# Substitutions in a minibinder against ribosomal protein eL30

A tyrosine in a proline-flanked loop was the most distinctive residue of the site studied on large ribosomal subunit protein eL30 from a Hadesarchaea archaeon. The starting design, a helical minibinder of 94 residues, surrounded it with several side chains. All structures and effects on binding described here came from computational prediction, and none was measured.

Target sequence: MGVAEEIRRAAETGQVVVGSRQTLKLLKLGRGKLVLVSSNCPQELKERVEHYCKLAGIKLYSYPGTGIELGVVMGKPYPVSLATVLDPGDSRLLSIVSE

Starting binder sequence: MEEEKIEEKAEKIQSKFKEQGKIILRLLKKARREGDEEAEEEYIDALFDVYYDRQDIFDLLDKLLKKGDYEAVIEVFESMEDFFAELEEKAEEQ

The predicted pose of the binder on its target:
């Protein structure tokens, strides 16, 4: 039982939007239930995302792997620095990262 | 001898990042031809993410080499090779 497995399940059964530009767009509209950020997301970008998450009341989870690892976890053929969970689907993702 | 092996692995990792960029550009071109705007936005973001990871990994390798921590350098190379293999497998399904 791990966070990576639940991230994959959310990507497969729910609705997860990947990408920094798309995540910022969603956050400015106050949309999203959880934001995932890689360990090596550029600091200025992470700070902007944290700011909008705080304003929107949306949780942010710092995944302890790089963007390449997060991309693998999500089943993408490329790295992922930021992603927005709109629907966790069948995953327990929202509950296991809430503390 | 060990320096040559480290340089060879570094060149291989550089080549893998270039291949990632080419794969994403191919996917982006296809998305534009098909009018798939959602995919287009995802692939544009993917190009930024490839760049971020490349910069980070080589910054890390540079720091480790300056510290003389060659065992950590090798571990980074091995980890990266494993992750690239998984990303490439996914790309072939696309």
């Amino acid at each position: 039982m791990g966070v990576a497995e639940e991230i994959r399940r959310a990507a497969e059964t729910g609705q997860v939007v990947v990408g920094s530009r798309q995540t910022l767009k969603l956050l400015k509209l106050g949309r999203g239930k959880l934001v995932l950020v890689s360990s090596n997301c550029p600091q200025e970008l992470k700070e902007r995302v944290e700011h909008y998450c705080k304003l929107a009341g949306i949780k942010l989870y710092s995944y302890p792997g790089t963007g390449i690892e997060l991309g693998v976890v999500m089943g993408k053929p490329y790295p992922v620095s930021l992603a927005t969970v709109l629907d966790p689907g069948d995953s327990r993702l929202l509950s296991i990262v809430s503390e | 001898m060990e320096e040559e092996k480290i340089e060879e692995k570094a060149e291989k990792i550089q080549s893998k990042f270039k291949e990632q960029g080419k794969i994403i550009l191919r996917l982006l071109k296809k998305a534009r031809r098909e009018g798939d705007e959602e995919a287009e936005e995802e692939y544009i973001d993917a190009l930024f993410d490839v760049y971020y990871d490349r910069q980070d990994i080589f910054d890390l390798l540079d720091k480790l080499l300056k510290k003389g921590d060659y065992e950590a350098v090798i571990e980074v190379f091995e980890s990266m090779e494993d992750f690239f293999a998984e990303l490439e497998e996914k790309a072939e399904e696309q």

Binder helix 2 ran across the site, passing target Arg21, the Tyr78 loop and Asn40. Helix 1 met the same loop, while helix 3 lay against target Ile68, Val72 and Pro77. Each round made substitutions in the best design so far and was compared with it.

## Round 1: E41K and Y52R

E41K and Y52R, both in binder helix 2, were predicted to be strongly deleterious. Glu41 had formed a salt bridge with target Arg21, and Tyr52 had packed against target Pro42 and Leu45. The variant could not be placed reliably on the target. A positive charge beside the arginine and the loss of an aromatic ring from a nonpolar patch were both plausible causes.

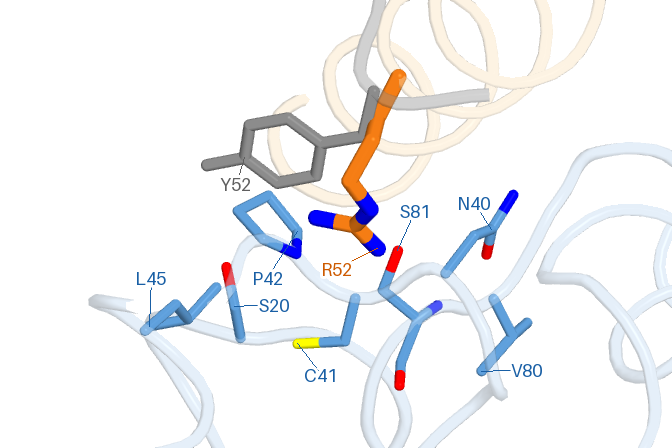
Y52R near target Pro42 and Leu45, with the variant laid onto the earlier pose; the old side chain is gray, the new one orange and the target residues blue. Each close-up shows one of several predicted models, with close polar atoms joined by dashes; the discussion ignores those that don't recur across predictions.

## Round 2: F83Y and L87Q

The helix 3 pair F83Y and L87Q gave a far better predicted binder. Phe83 had packed against target Ile68 and Glu69, whereas Tyr83 rested on Ile68 and Val72. Leu87 had contacted target Ile68, Val72, Pro77 and Tyr78, but Gln87 only grazed Val72, Lys76 and Pro77.

Binder Lys90 also no longer lay near the like charge of target Arg8. That relief, or a better seat for the aromatic ring, may have helped, although the contacts did not readily explain so large a gain. Both substitutions were carried forward.

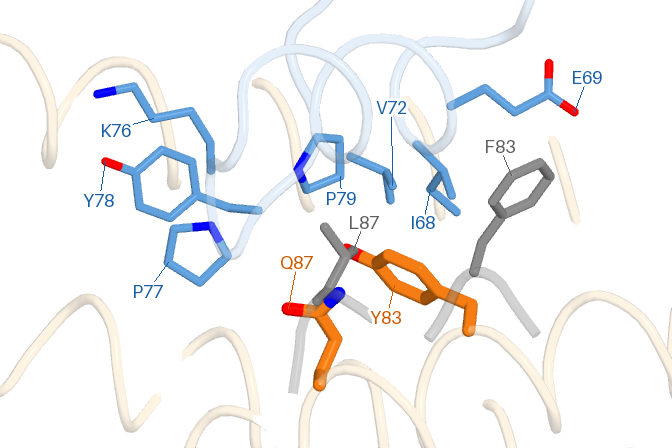
F83Y and L87Q beside target Ile68, Val72 and Pro77.

## Round 3: I44E and D45N

With I44E and D45N in helix 2, the design scored far below the round 2 design. Ile44 had packed against target Arg21, while Asp45 had formed a salt bridge with it and hydrogen bonds to the backbone of Arg21 and Gln22. No dependable model of the new complex emerged. A carboxylate suits exposed backbone NH groups near the start of a helix, so moving the charge one position along may have been a poor exchange.

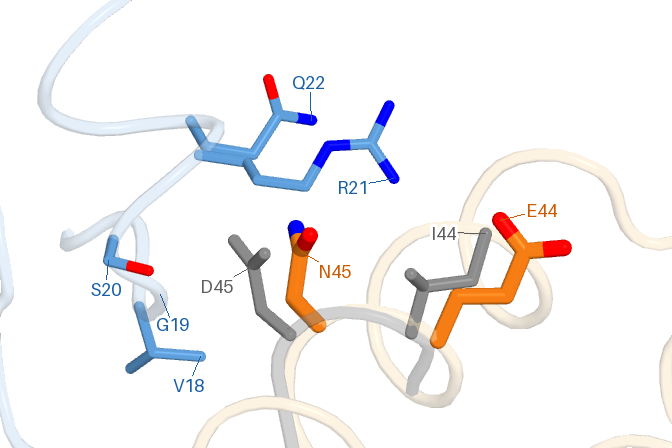
I44E and D45N near target Gly19, Ser20, Arg21 and Gln22.

## Round 4: Q20V and D49S

Combining Q20V in helix 1 with D49S in helix 2 was predicted to destabilize the complex severely. Gln20 had hydrogen-bonded to the backbone of target Pro77. Asp49 had lain along target Pro79 and Val80, bonding to both the backbone and side chain of Ser81. The variant's position was uncertain, but valine has no polar side-chain group, and serine may have been too short to replace the aspartate.

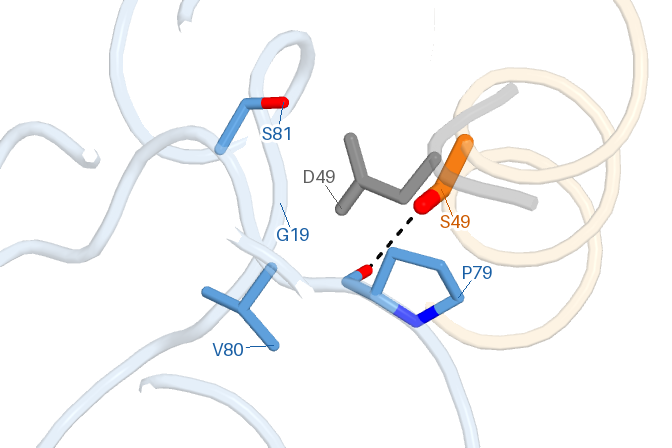
D49S beside target Pro79, Val80 and Ser81.

## Round 5: Q20M, D53E and K90W

A variant carrying Q20M, D53E and K90W, one in each helix, outperformed the round 2 design in silico. Met20 gave up the hydrogen bond to target Pro77 and packed against Tyr78. Glu53 retained the bond to target Asn40 and the packing on Ile68 and Pro79, but lacked the aspartate's bonds to the Gly67 and Ile68 backbone. Trp90 lay against target Pro77, where Lys90 had no longer made stable contact.

Methionine and tryptophan pack well against rings, so added nonpolar cover on the loop was a plausible explanation, though no substitution was isolated. All three were kept, making this the best design so far.

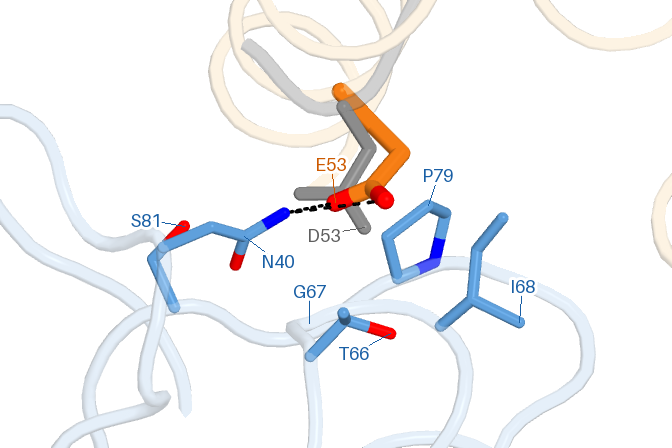
D53E among target Asn40, Gly67, Ile68 and Pro79.

## Round 6: G21L, V50F and E53D

G21L in helix 1, with V50F and E53D in helix 2, produced a much poorer predicted binder. Binder Gly21 had made no lasting target contact, Val50 had only brushed target Tyr78 and Pro79, and Glu53 had bonded to Asn40. No reliable binding mode was found. Because Asp53 had been accommodated earlier, crowding by the larger leucine or phenylalanine seemed the likelier cause.

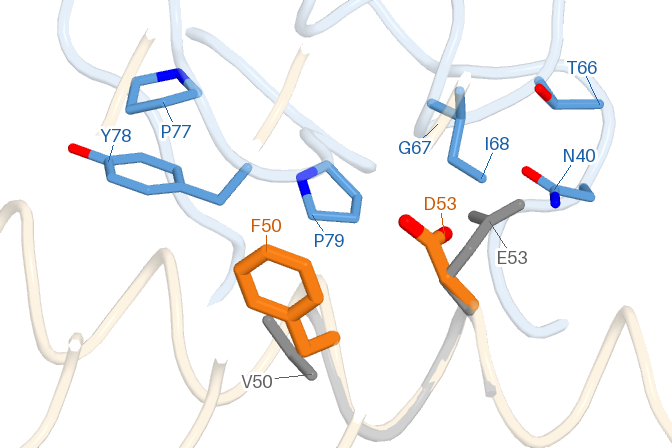
V50F and E53D near target Asn40, Tyr78 and Pro79, with the variant superimposed on the earlier pose.

## Round 7: E38D and D49N

The helix 2 substitutions E38D and D49N were predicted to be deleterious. Asp38 lightly touched target Gln22, where Glu38 had made no regular contact. Asn49 kept the bond to the target Ser81 side chain, but its backbone partner changed from Ser81 to Pro79. Binder Asp45 also shifted toward target Ser20 and lost its salt bridge with Arg21. Unlike a carboxylate, an amide can donate hydrogen bonds, which may have rearranged this network.

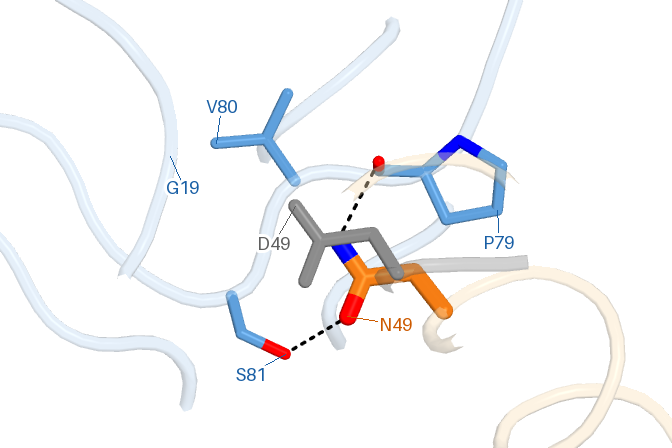
D49N with target Gly19, Pro79, Val80 and Ser81.

## Round 8: I24K, E53D and Q87E

Together, I24K, E53D and Q87E underperformed by a wide margin in silico. Ile24 in helix 1 had packed against target Tyr78, Glu53 had bonded to Asn40, and Gln87 in helix 3 had rested on Pro77. The new contacts could not be determined with confidence. Placing charges against the loop's tyrosine and proline rings may have been costly, since charged groups resist losing their water.

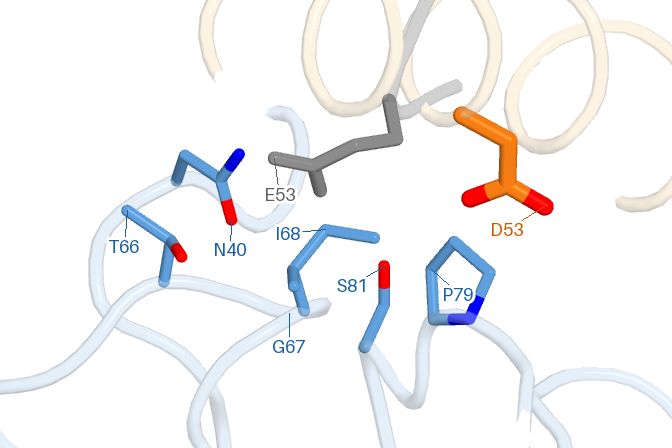
E53D near target Asn40, Ile68 and Pro79.

## Round 9: D49N and F84L

Paired with F84L in helix 3, D49N scored below the best design so far. Neither Phe84 nor Leu84 contacted the target consistently. As in round 7, Asn49 bonded to the backbone of target Pro79 instead of Ser81, and binder Asp45 exchanged its bond to the Arg21 backbone for bonds to Ser20. The recurrence with a different partner substitution suggested that position 49 favored aspartate.

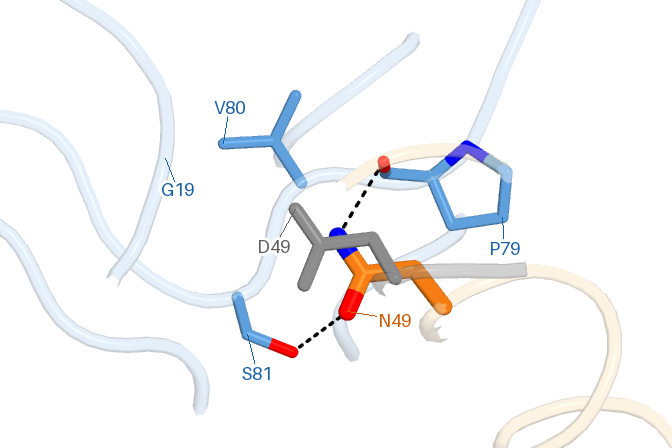
D49N next to target Pro79, Val80 and Ser81.

## Round 10: F48E and Y52H

Introducing F48E and Y52H into helix 2 was predicted to destabilize the complex. Phe48 had packed against target Arg21, whereas Glu48 formed no salt bridge and only skimmed Ser20. His52 kept the contact with target Pro42 and bonded to the Asn40 backbone, but lost Leu45. The added polarity apparently did not compensate for the reduced packing.

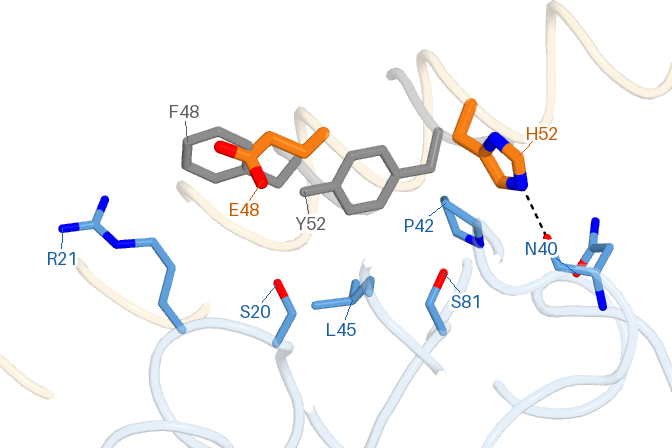
F48E and Y52H near target Ser20, Arg21, Asn40, Pro42 and Leu45.

## Round 11: Y43F, A46H and M80I

The combination of Y43F and A46H in helix 2 with M80I in helix 3 was a far poorer predicted binder. Phe43 had only marginal contact with target Tyr78, and Ile80 with Ile68, where their predecessors had packed. His46 touched target Val18 as well as Tyr78, the alanine's partner, while binder Glu42 lost its packing on Tyr78. The bulkier histidine may have disturbed the fit around the tyrosine, and isoleucine may have lacked methionine's reach.

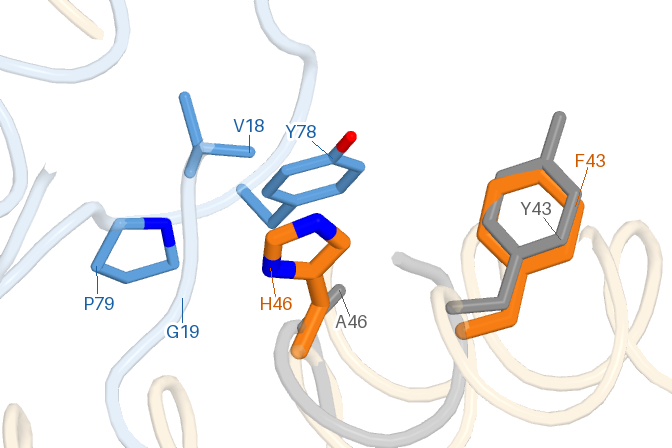
Y43F and A46H around target Val18, Tyr78 and Pro79.

## Round 12: E41Y and Y83R

E41Y and Y83R scored far below the best design so far. Glu41 had formed salt bridges with target Arg21 and Lys25, whereas Tyr41 retained only the packing on Gln22. Arg83 gained a salt bridge with target Glu69 and still touched Ile68, but lost Val72. The new ion pair seemed insufficient to replace the lost charge pairing and aromatic packing.

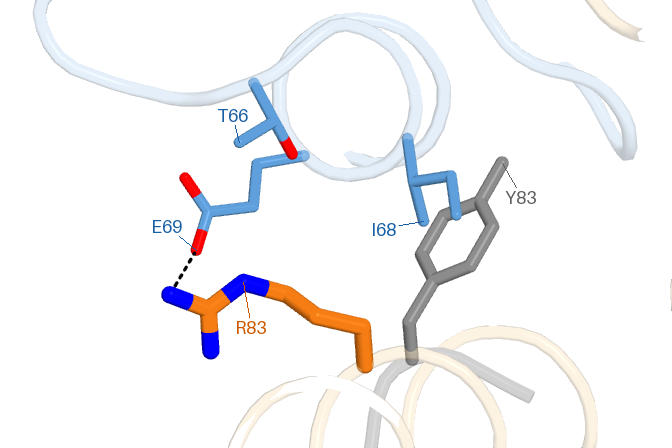
Y83R beside target Ile68 and Glu69, with the old binder laid onto the new pose.

## Round 13: F48I and E53A

F48I with E53A was predicted to be about neutral, and the pair was not retained. Ile48 packed against target Arg21, as the phenylalanine had. Ala53 lost the hydrogen bond to target Asn40 but still contacted Ile68 and Pro79, and binder Ile57 gained contact with Ile68. Unless opposing effects cancelled, neither the aromatic ring at 48 nor the hydrogen bond from 53 was essential.

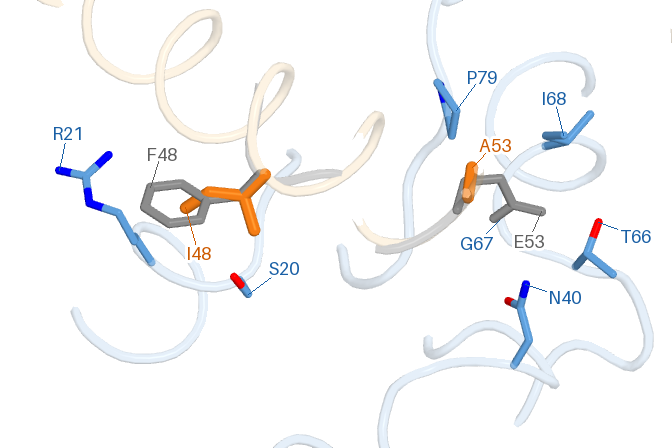
F48I and E53A with target Arg21, Asn40, Ile68 and Pro79.

## Round 14: E41D, F48R and Y83Q

The set E41D, F48R and Y83Q was predicted to be highly deleterious. The shorter Asp41 kept the salt bridge with target Arg21 but not Lys25. Arg48 replaced nonpolar packing with a like charge close to target Arg21. Gln83 left target Ile68 and Val72 for Thr66 and Glu69, hydrogen-bonding to the threonine. Shorter reach, repulsion and lost hydrophobic cover could each have contributed.

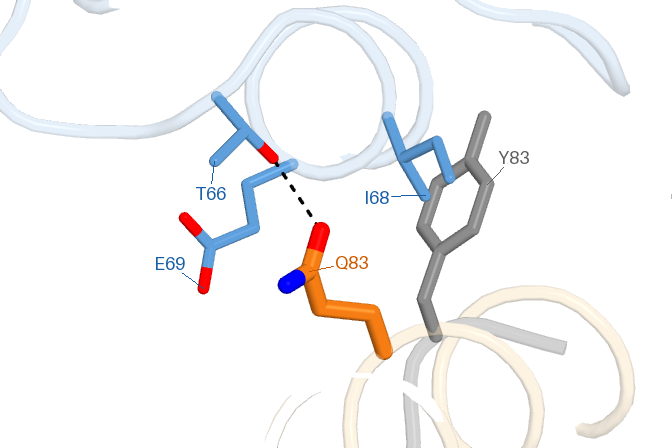
Y83Q near target Thr66, Ile68 and Glu69, with the old binder superimposed on the new pose.

## Round 15: F48Y, V50A and E53L

A design with F48Y, V50A and E53L fell far short of the best design so far in silico. The original residues had touched target Arg21, the Tyr78 loop and Asn40, respectively, and the variant had no trustworthy placement. Since alanine had been tolerated at 53, the lost hydrogen bond was an unlikely sole cause. Leucine's branched bulk may have fitted poorly, but the other substitutions could not be excluded.

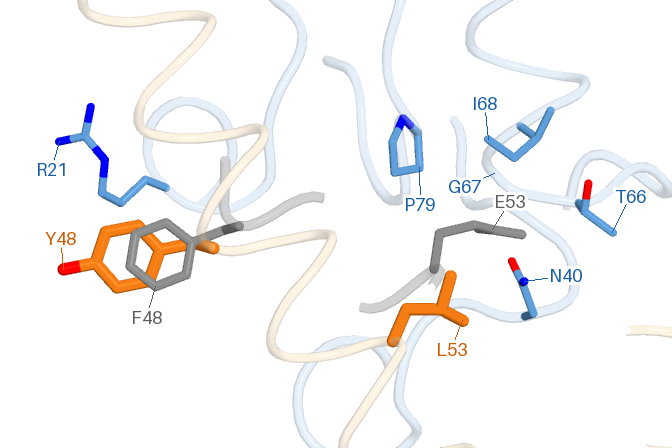
F48Y and E53L near target Arg21, Asn40, Ile68 and Pro79.

## Round 16: F48A, E53W and Y83L

A large destabilization was predicted for F48A, E53W and Y83L, and the variant's orientation on the target remained unresolved. Alanine probably removed the cover that Phe48 had given target Arg21, and leucine offered a smaller surface than Tyr83 to target Ile68 and Val72. Tryptophan may have overfilled the space Glu53 had occupied among target Asn40, Ile68 and Pro79.

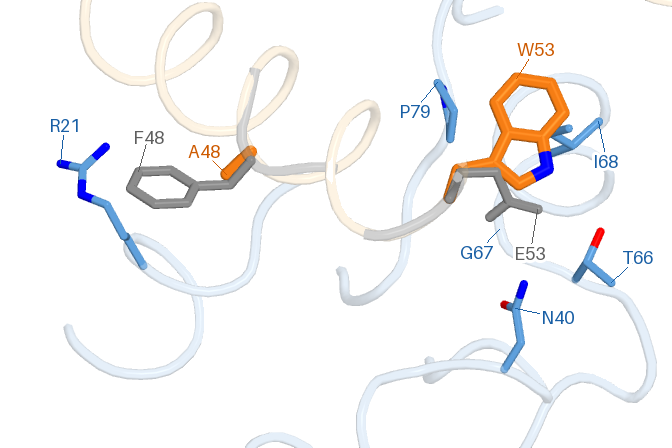
F48A and E53W near target Arg21, Asn40 and Ile68, with the variant overlaid on the earlier pose.

## Round 17: I24Y, D56Q and Y83R

I24Y, D56Q and Y83R yielded a much poorer predicted binder. Tyr24 kept the isoleucine's contact with target Tyr78 and added a bond to the Pro77 backbone, but binder Tyr43 lost its packing on Tyr78. Gln56 touched target Asn40 and Pro42 without the aspartate's hydrogen bond to Asn40. Arg83 again traded target Val72 for a salt bridge with Glu69. As in round 12, the new polar contacts appeared not to offset those lost.

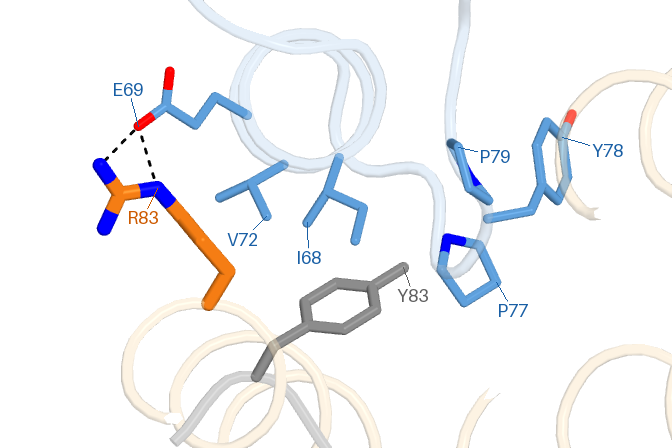
Y83R with target Ile68, Glu69 and Val72.

## Round 18: M20L and D45W

M20L combined with D45W underperformed severely in silico, and no credible bound arrangement was obtained. Met20 had packed against target Tyr78, a role leucine might plausibly fill. Asp45 had sat against target Gly19, paired with Arg21 and bonded to the nearby backbone. Tryptophan was much larger and could not reproduce this charged network, making it the likelier cause.

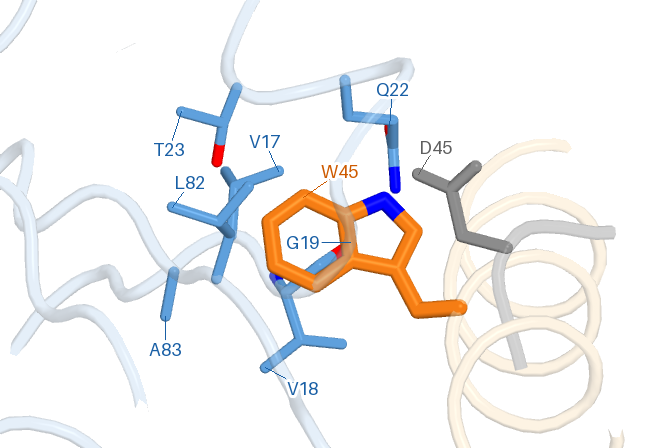
D45W near target Val18, Gly19 and Gln22, with the variant laid onto the earlier pose.

## The best design

The round 5 design was the best overall, carrying Q20M, D53E, F83Y, L87Q and K90W. It was a far better predicted binder than the starting design, and its interface was modelled with confidence.

Final binder sequence: MEEEKIEEKAEKIQSKFKEMGKIILRLLKKARREGDEEAEEEYIDALFDVYYERQDIFDLLDKLLKKGDYEAVIEVFESMEDYFAEQEEWAEEQ

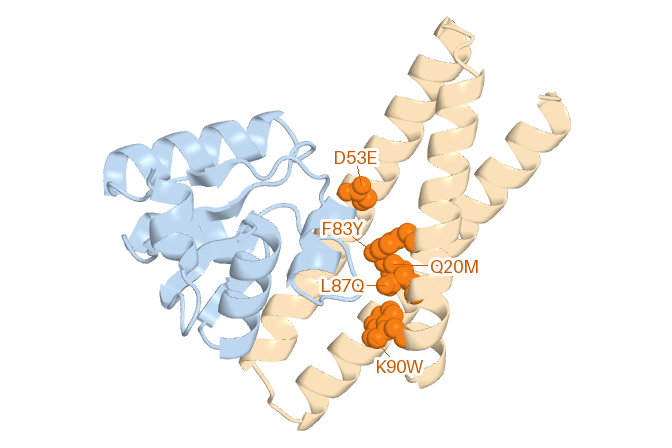
The whole final complex, with the target pale blue, the binder pale orange and the side chains differing from the start as orange spheres.

## What the predictions favored against eL30

Because substitutions came in groups, preferences at individual positions remained inferences. Helix 2 carried the polar interface, where the predictions favored Glu41 toward target Arg21 and Lys25, Asp45 at Arg21 and its neighboring backbone, and Asp49 at Ser81. Binder Glu42 paired with target Lys76, and Asp56 bonded to Asn40. Position 53 accepted glutamate or alanine, as well as aspartate in the earlier designs.

Around these groups, the predictions favored close packing. Binder Met20, Ile24, Tyr43 and the small Ala46 enclosed target Tyr78, while Gln87 and Trp90 covered Pro77. Target Arg21 was suited by Ile44 and by phenylalanine or isoleucine at 48. Binder Tyr52 covered target Pro42 and Leu45, and Met80 and Tyr83 covered the Ile68 and Val72 patch.

The predictions disfavored designs that neutralized Asp45 or Asp49, placed positive charge near target Arg21, or put charges against the loop's rings. They also argued against added bulk at binder positions 21, 45, 46, 50 and 53, and against trading the aromatic packing at 52 or 83 for a new polar contact.